# Reshaping a nanobody against ribosomal protein L29

The target is 50S ribosomal protein L29 from Clostridiaceae, or a domain of it: MKLTLQHIRNLNEQQWDRLKEITLLHTRLAKEHIDIFNTPGVELRKQELKRQIVALRSERDEILATAS

The starting binder is a nanobody: QVQLVESGGGLVQAGGSLRLSCAASGYTSGIKAMGWFRQAPGKEREGVAAMNAGGSATLYADSVKGRFTISRDKGKNTVYLQMDSLKPEDTATYYCAAVYNDRGGGLKEQWGQGTQVTVSS

A model of the two together, with the target as the first chain:
């Protein structure tokens, strides 16, 4: 993801708040994914973590695209 | 008007750390957001990290996420960029920028002069 001056120029406070929440959620999910990566028997949870991480990145990118 | 002064650049070995500062002065009550940008020779200037005026929310480029931290002093218009786990590809001139509401009703941008960061292997 490339961050531009237009992103900073055009984001409103609601968008800033959602980006903060996305960052916190992504960090939590990424930590769990690392913690369980080599654990046997959790493949469904690992797949769900990947899906959620991708969804959060997609939402971040949509917010930034709207601001550009 | 808003004035921005960066400091803290230098030469550091890969894996090392640096902390950049950007002091804002002048019409700081109109600042909406501040951020750090960088430009390596032959490349376009790219955003690194940004923060809203209140400091409640931050945004990072994917290439620096987890290694760099933008922060601010309470009660001051100084933002920082803590750069950890530095890599040679982080070598660039780093610029502070502010976006602010002009009293005439428009948004304006102000850039600092830049500070050099060089990461050796």
């Amino acid at each position: 993801m490339k961050l531009t001056l237009q992103h900073i120029r055009n984001l409103n406070e609601q968008q800033w708040d959602r980006l903060k929440e996305i960052t916190l959620l992504h960090t939590r999910l990424a930590k769990e994914h690392i913690d369980i990566f080599n654990t046997p028997g959790v493949e469904l949870r690992k797949q769900e973590l990947k899906r959620q991480i991708v969804a959060l990145r997609s939402e971040r990118d949509e917010i930034l695209a709207t601001a550009s | 008007q808003v004035q921005l002064v960066e400091s803290g650049g230098g030469l550091v070995q890969a894996g090392g750390s640096l902390r950049l500062s950007c002091a804002a002065s002048g019409y700081t009550s109109g600042i909406k957001a501040m951020g750090w940008f960088r430009q390596a020779p032959g490349k376009e200037r790219e955003g690194v990290a940004a923060m809203n005026a209140g400091g409640s929310a931050t945004l990072y480029a994917d290439s620096v996420k987890g290694r760099f931290t933008i922060s601010r002093d309470k009660g001051k218009n100084t933002v920082y960029l803590q750069m950890d786990s530095l890599k040679p590809e982080d070598t660039a001139t780093y610029y502070c920028a502010a976006v602010y509401n002009d009293r005439g009703g428009g948004l304006k941008e102000q850039w600092g002069q830049g500070t050099q960061v060089t990461v050796s292997s």

The site is mostly helical. Target L3, L5, I8 and W16 offer nonpolar surfaces, while target R9 and R60 offer positive charges. The nanobody meets them with its framework and its three binding loops, CDR1 to CDR3. Residues are numbered sequentially along each chain, not by an antibody scheme.

All structures and binding effects here come from computation rather than measurement. Each variant is built from and compared with the running best, initially the starting nanobody, and its swaps are kept only if it takes that place.

## A57->V/L107->I

What do these two branched side chains do? Predicted binding is weaker. Binder A57 in CDR2 originally rests on target W16, and binder L107 in CDR3 packs and makes a backbone hydrogen bond with target R9. The variant cannot be placed reliably, and neither swap can be singled out.

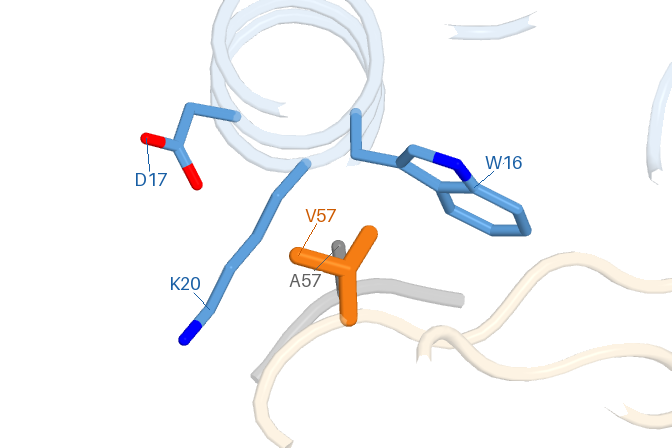
A57->V is shown with the old side chain gray, the new one orange, and target W16, D17 and K20 blue. Only one of the repeated predictions is pictured each time, with dashes for its possible hydrogen bonds; the text goes by what most predictions agree on, which may be fewer bonds.

## M51->F/T58->V

How does this CDR2 pair fare? Predicted affinity is about unchanged, so the running best stays. Before and after, binder positions 51 and 58 only graze target W16 and T23, respectively, which may explain the tolerance.

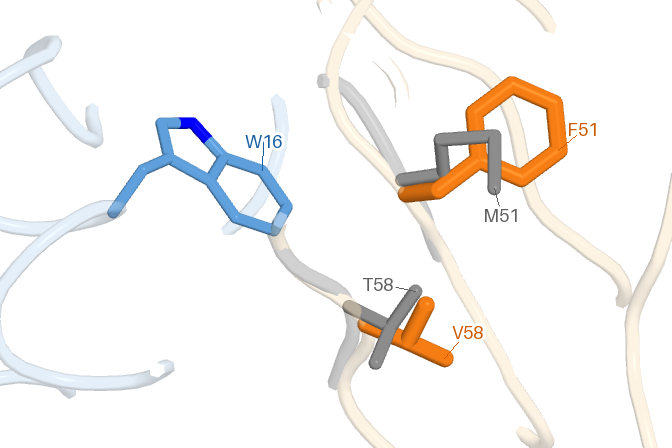
M51->F/T58->V is shown with target W16.

## L59->R/L107->Y

What if two leucines become arginine and tyrosine? Predicted affinity decreases sharply, and no dependable complex emerges. Binder L59 normally lies against target L3 and L64, a greasy setting that probably suits a charge poorly. Tyrosine may also disturb the contact with target R9.

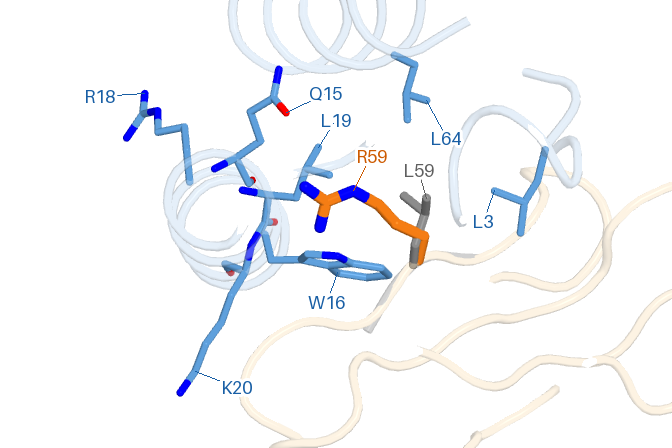
L59->R is laid onto the earlier design's pose, with target residues including L3, W16, L19 and L64.

## G35->D

How does aspartate compare with glycine in CDR1? It makes predicted binding far weaker. Binder G35 just brushes target I8, whereas the variant has no convincing placement. There is probably little room for a charged side chain beside that nonpolar residue.

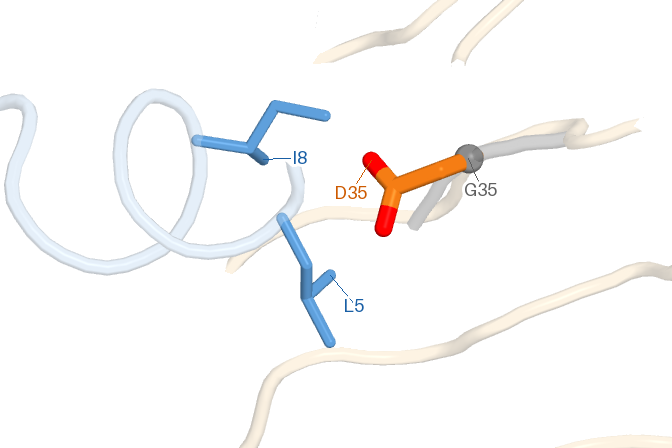
G35->D is shown with target L5 and I8.

## A57->Y/E109->Q

What follows from adding a ring and removing a charge? Predicted binding is much weaker, with the bound arrangement uncertain. Tyrosine may crowd target W16 where alanine fits, and glutamine cannot reproduce binder E109's salt bridge to target R9. Either could be responsible.

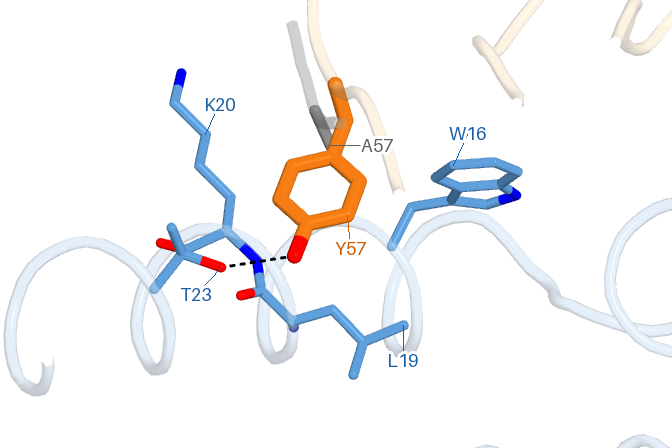
A57->Y appears with target W16, L19, K20 and T23.

## A33->S/L59->F

What do serine and phenylalanine bring? Predicted affinity decreases. Binder position 33 still skims target I8 and W16, while binder F59 keeps leucine's contacts with target L3 and L64 and adds R60. Binder E44 even gains a salt bridge to target K2, so the contacts do not explain the decline.

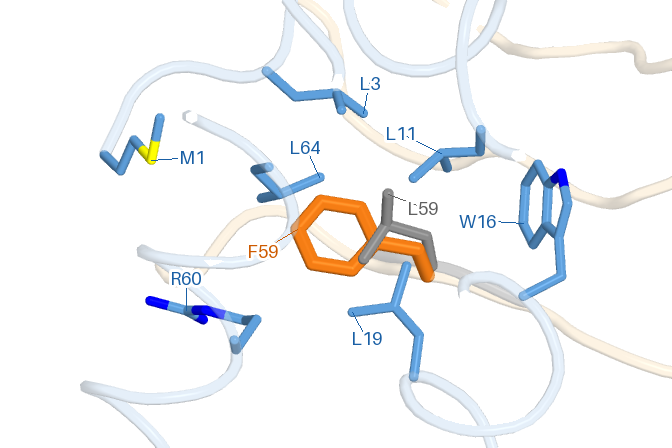
L59->F appears among target residues including L3, R60 and L64.

## A50->P/L59->A

How does CDR2 respond to proline and alanine? The variant is predicted to bind far more weakly and has no trustworthy pose. Proline may distort the backbone where binder A50 meets target I8, while alanine may be too short to replace leucine against target L3 and L64.

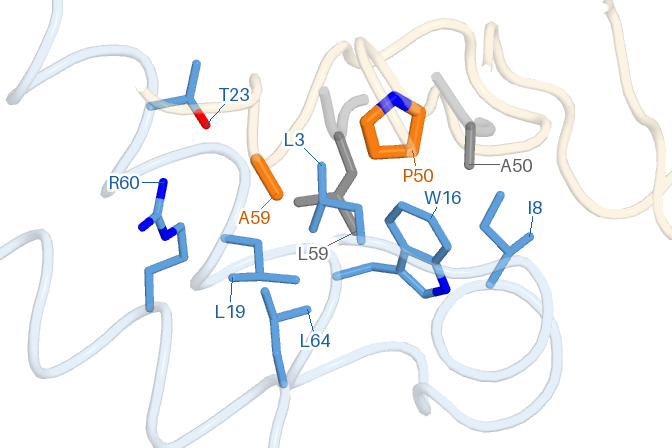
A50->P/L59->A is drawn with target residues including L3, I8 and L64.

## T58->Y/V99->Y

What happens with two tyrosines? A large decrease in predicted affinity follows, leaving the new contacts unclear. Binder T58 hardly reaches target T23, whereas binder V99 in CDR3 sits against target R9. Crowding at 99 is plausible, though the pair does not isolate it.

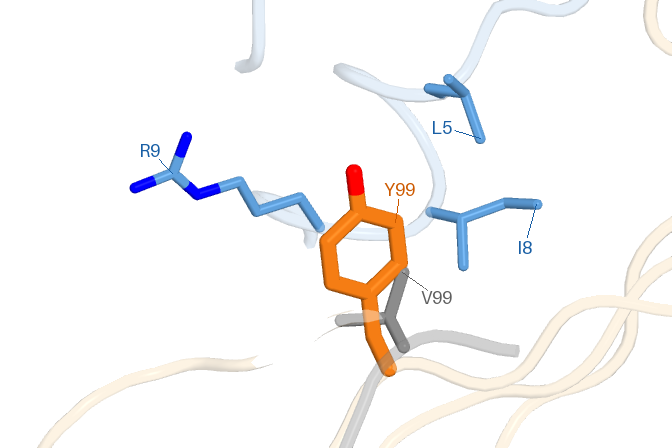
V99->Y is shown with target L5, I8 and R9.

## A33->G/A53->G

What comes of removing two methyl groups? Predicted binding is stronger, and this variant becomes the running best. Binder G33 still grazes target I8 but no longer W16, and binder position 53 has no consistent contact in either form. Binder A50 gains packing against target L3. The loops may settle more comfortably, but neither glycine earns the credit alone.

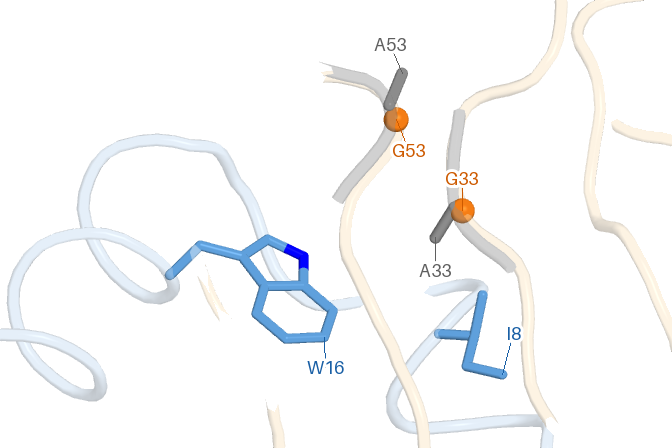
A33->G/A53->G is shown with target I8 and W16.

## V99->D

How does an acid fare near target R9? Predicted affinity decreases steeply, and no reliable pose remains. In the running best, binder V99 nestles against target L5, I8 and R9. Burying a carboxylate beside two nonpolar side chains probably costs more than the nearby arginine can repay.

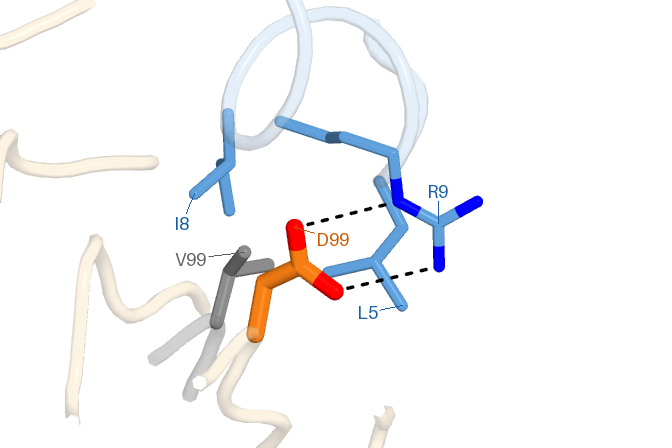
V99->D is drawn with target L5, I8 and R9.

## A57->W/E109->I

What if both positions become more hydrophobic? Predicted binding is far weaker, without a credible bound arrangement. Tryptophan may be too bulky for alanine's place against target W16. Isoleucine could suit target L5, but cannot form glutamate's salt bridge with target R9.

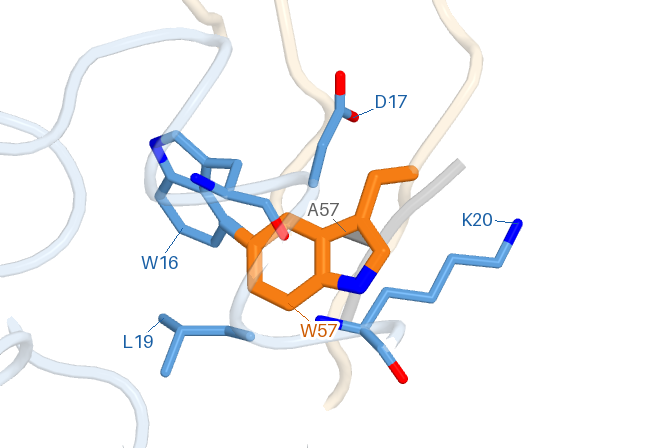
A57->W appears with target W16, D17, L19 and K20.

## T58->W

What does tryptophan do one position along? Predicted affinity increases, and the swap joins the running best. Binder T58 only skims target W16, whereas the new ring lies against target K20, whose long hydrocarbon stem likely makes a good packing surface. Elsewhere, binder A50 gains contact with target W16, binder D62 loses its hydrogen bond to target M1, and binder K65 no longer sits near the like charge of target R60.

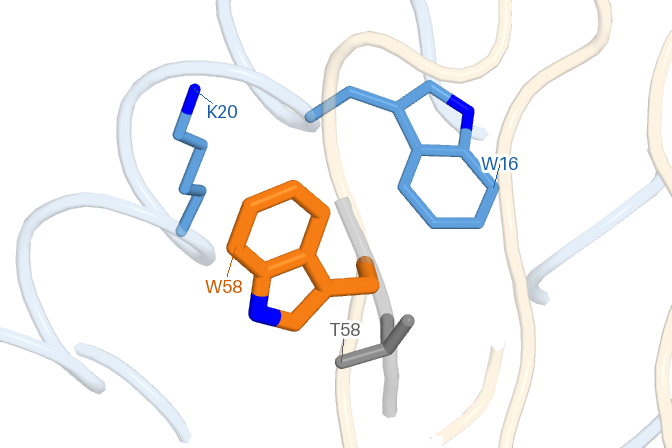
T58->W is shown with target W16 and K20.

## A57->S/L59->V

How do an added hydroxyl and a shorter branch combine? They give stronger predicted binding, and both are carried forward. Binder S57 keeps alanine's packing against target W16 and K20 and adds a hydrogen bond to D17. Binder V59 retains target L3 and L19 but gives up W16, while binder Y60 gains target T23. The hydrogen bond may help, though this pair cannot separate the contributions.

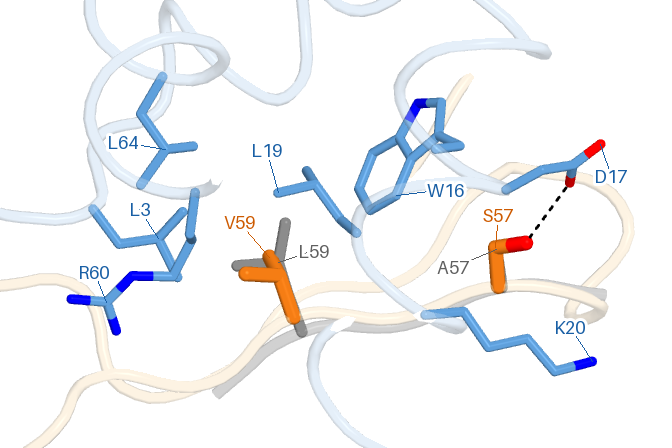
A57->S/L59->V appears with target residues including L3, W16, D17, L19 and K20.

## G35->N/S57->R

What do these longer polar residues change? Predicted binding becomes much weaker. Binder R57 trades serine's hydrogen bond for a salt bridge with target D17, but also approaches the positive target K20. Binder N35 brushes target L3, T4 and L5 instead of I8. Meanwhile, binder F37 and A50 lose target I8, and binder G47 loses its backbone hydrogen bond with target L3, suggesting a displaced interface.

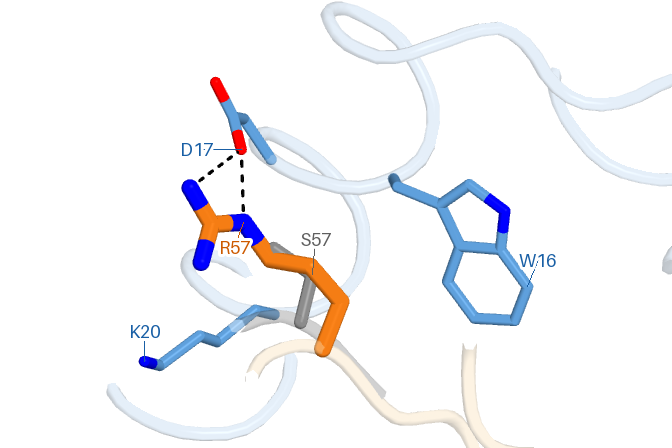
S57->R is shown with target W16, D17 and K20.

## S57->T

What difference does one methyl group make? Predicted affinity decreases greatly. Threonine touches target W16, D17 and K20 but lacks serine's hydrogen bond to D17, and binder A50 loses target W16. The branch probably keeps the hydroxyl from lining up in a tight space.

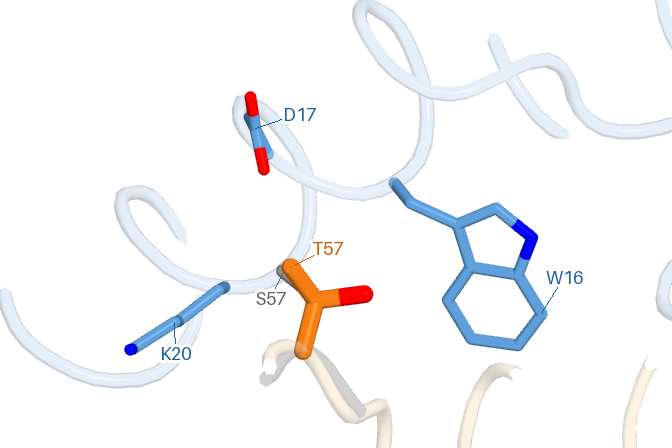
S57->T is drawn with target W16, D17 and K20.

## G33->A/S57->A

What if two original alanines return? The result is weaker predicted binding. Binder A33 again grazes target W16, while binder A57 keeps its packing but cannot hydrogen-bond to target D17 through its side chain. This fits a useful role for serine, although position 33 may contribute.

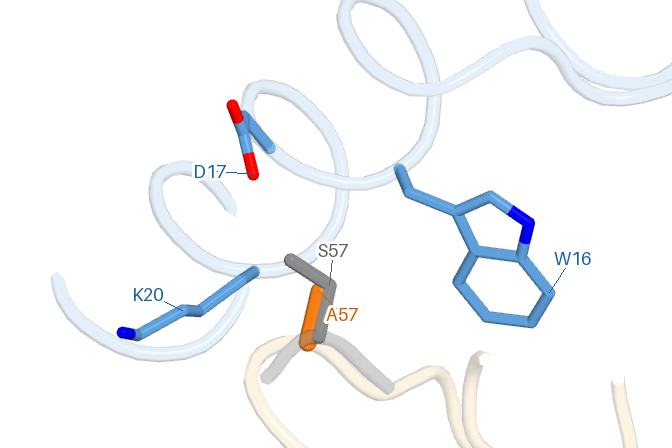
S57->A appears with target W16, D17 and K20.

## G33->Y/S57->Y

How do tyrosines fare at the same positions? Predicted affinity decreases dramatically, and the nanobody has no well-defined placement. Binder G33 lies by target I8, and binder S57 fits against target W16, D17 and K20. Large rings may overfill either space.

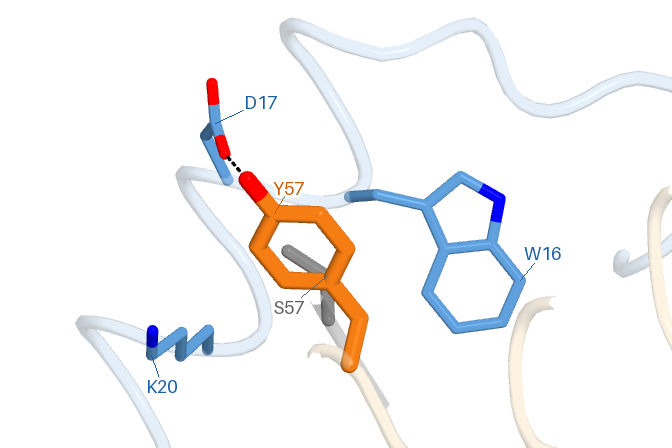
S57->Y is shown with target W16, D17 and K20.

## N52->L/L107->V

What do leucine in CDR2 and valine in CDR3 produce? Predicted binding is far weaker. Binder L52 touches target E13 and W16 but loses asparagine's hydrogen bond to E13. Binder V107 keeps its packing with target R9 and adds a backbone hydrogen bond. The lost bond is one suspect, but binder F37 and Y60 also lose target I8 and T23, respectively.

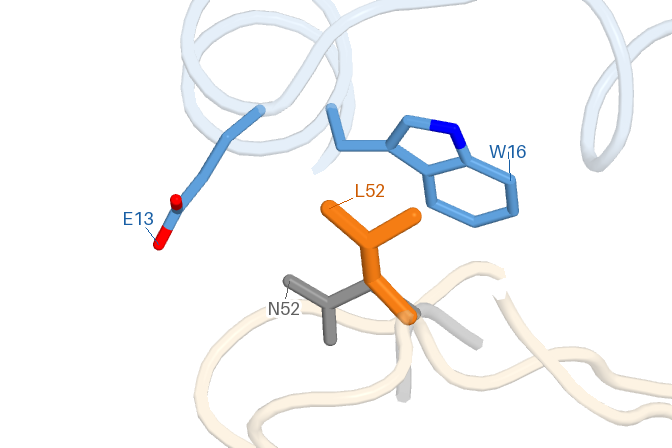
N52->L is drawn with target E13 and W16.

## What the target wants

The overall best carries A33->G/A53->G/A57->S/T58->W/L59->V, and its predicted binding is far stronger than the starting nanobody's.

Its sequence is: QVQLVESGGGLVQAGGSLRLSCAASGYTSGIKGMGWFRQAPGKEREGVAAMNGGGSSWVYADSVKGRFTISRDKGKNTVYLQMDSLKPEDTATYYCAAVYNDRGGGLKEQWGQGTQVTVSS

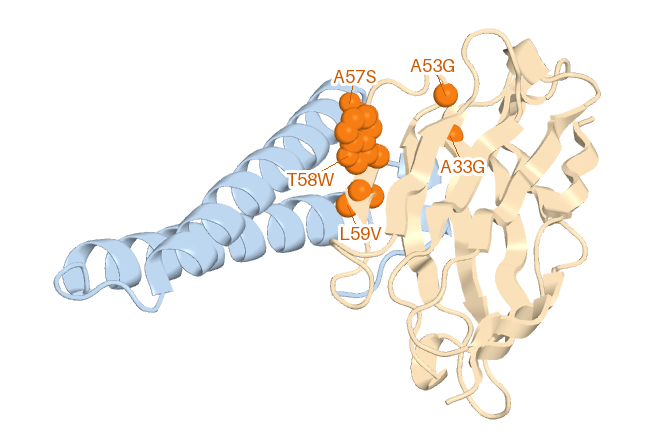
The final complex shows the target in pale blue and the binder in pale orange, with side chains that differ from the start as orange spheres.

The predictions favor nonpolar packing over target L3, L5 and I8, supplied by binder F37, A50, V59, V99 and W111, alongside binder G47's backbone hydrogen bond. Around this patch, binder acids meet target bases: E44 pairs with K2, D62 with R57 and R60, and E109 with R9.

Along the target helix bearing W16, they favor precise polar contacts, from binder S57 to target D17 and probably from binder N52 to target E13. Bulk is welcome at binder position 58, where tryptophan reaches target K20. Glycines at binder positions 33 and 53 are favored as a pair.

The clearest things to avoid in the binder are aspartate at 35 or 99 and threonine at 57. Paired swaps also caution against large residues at 57 and against removing the charge at 109. Extra contacts alone do not ensure stronger predicted binding.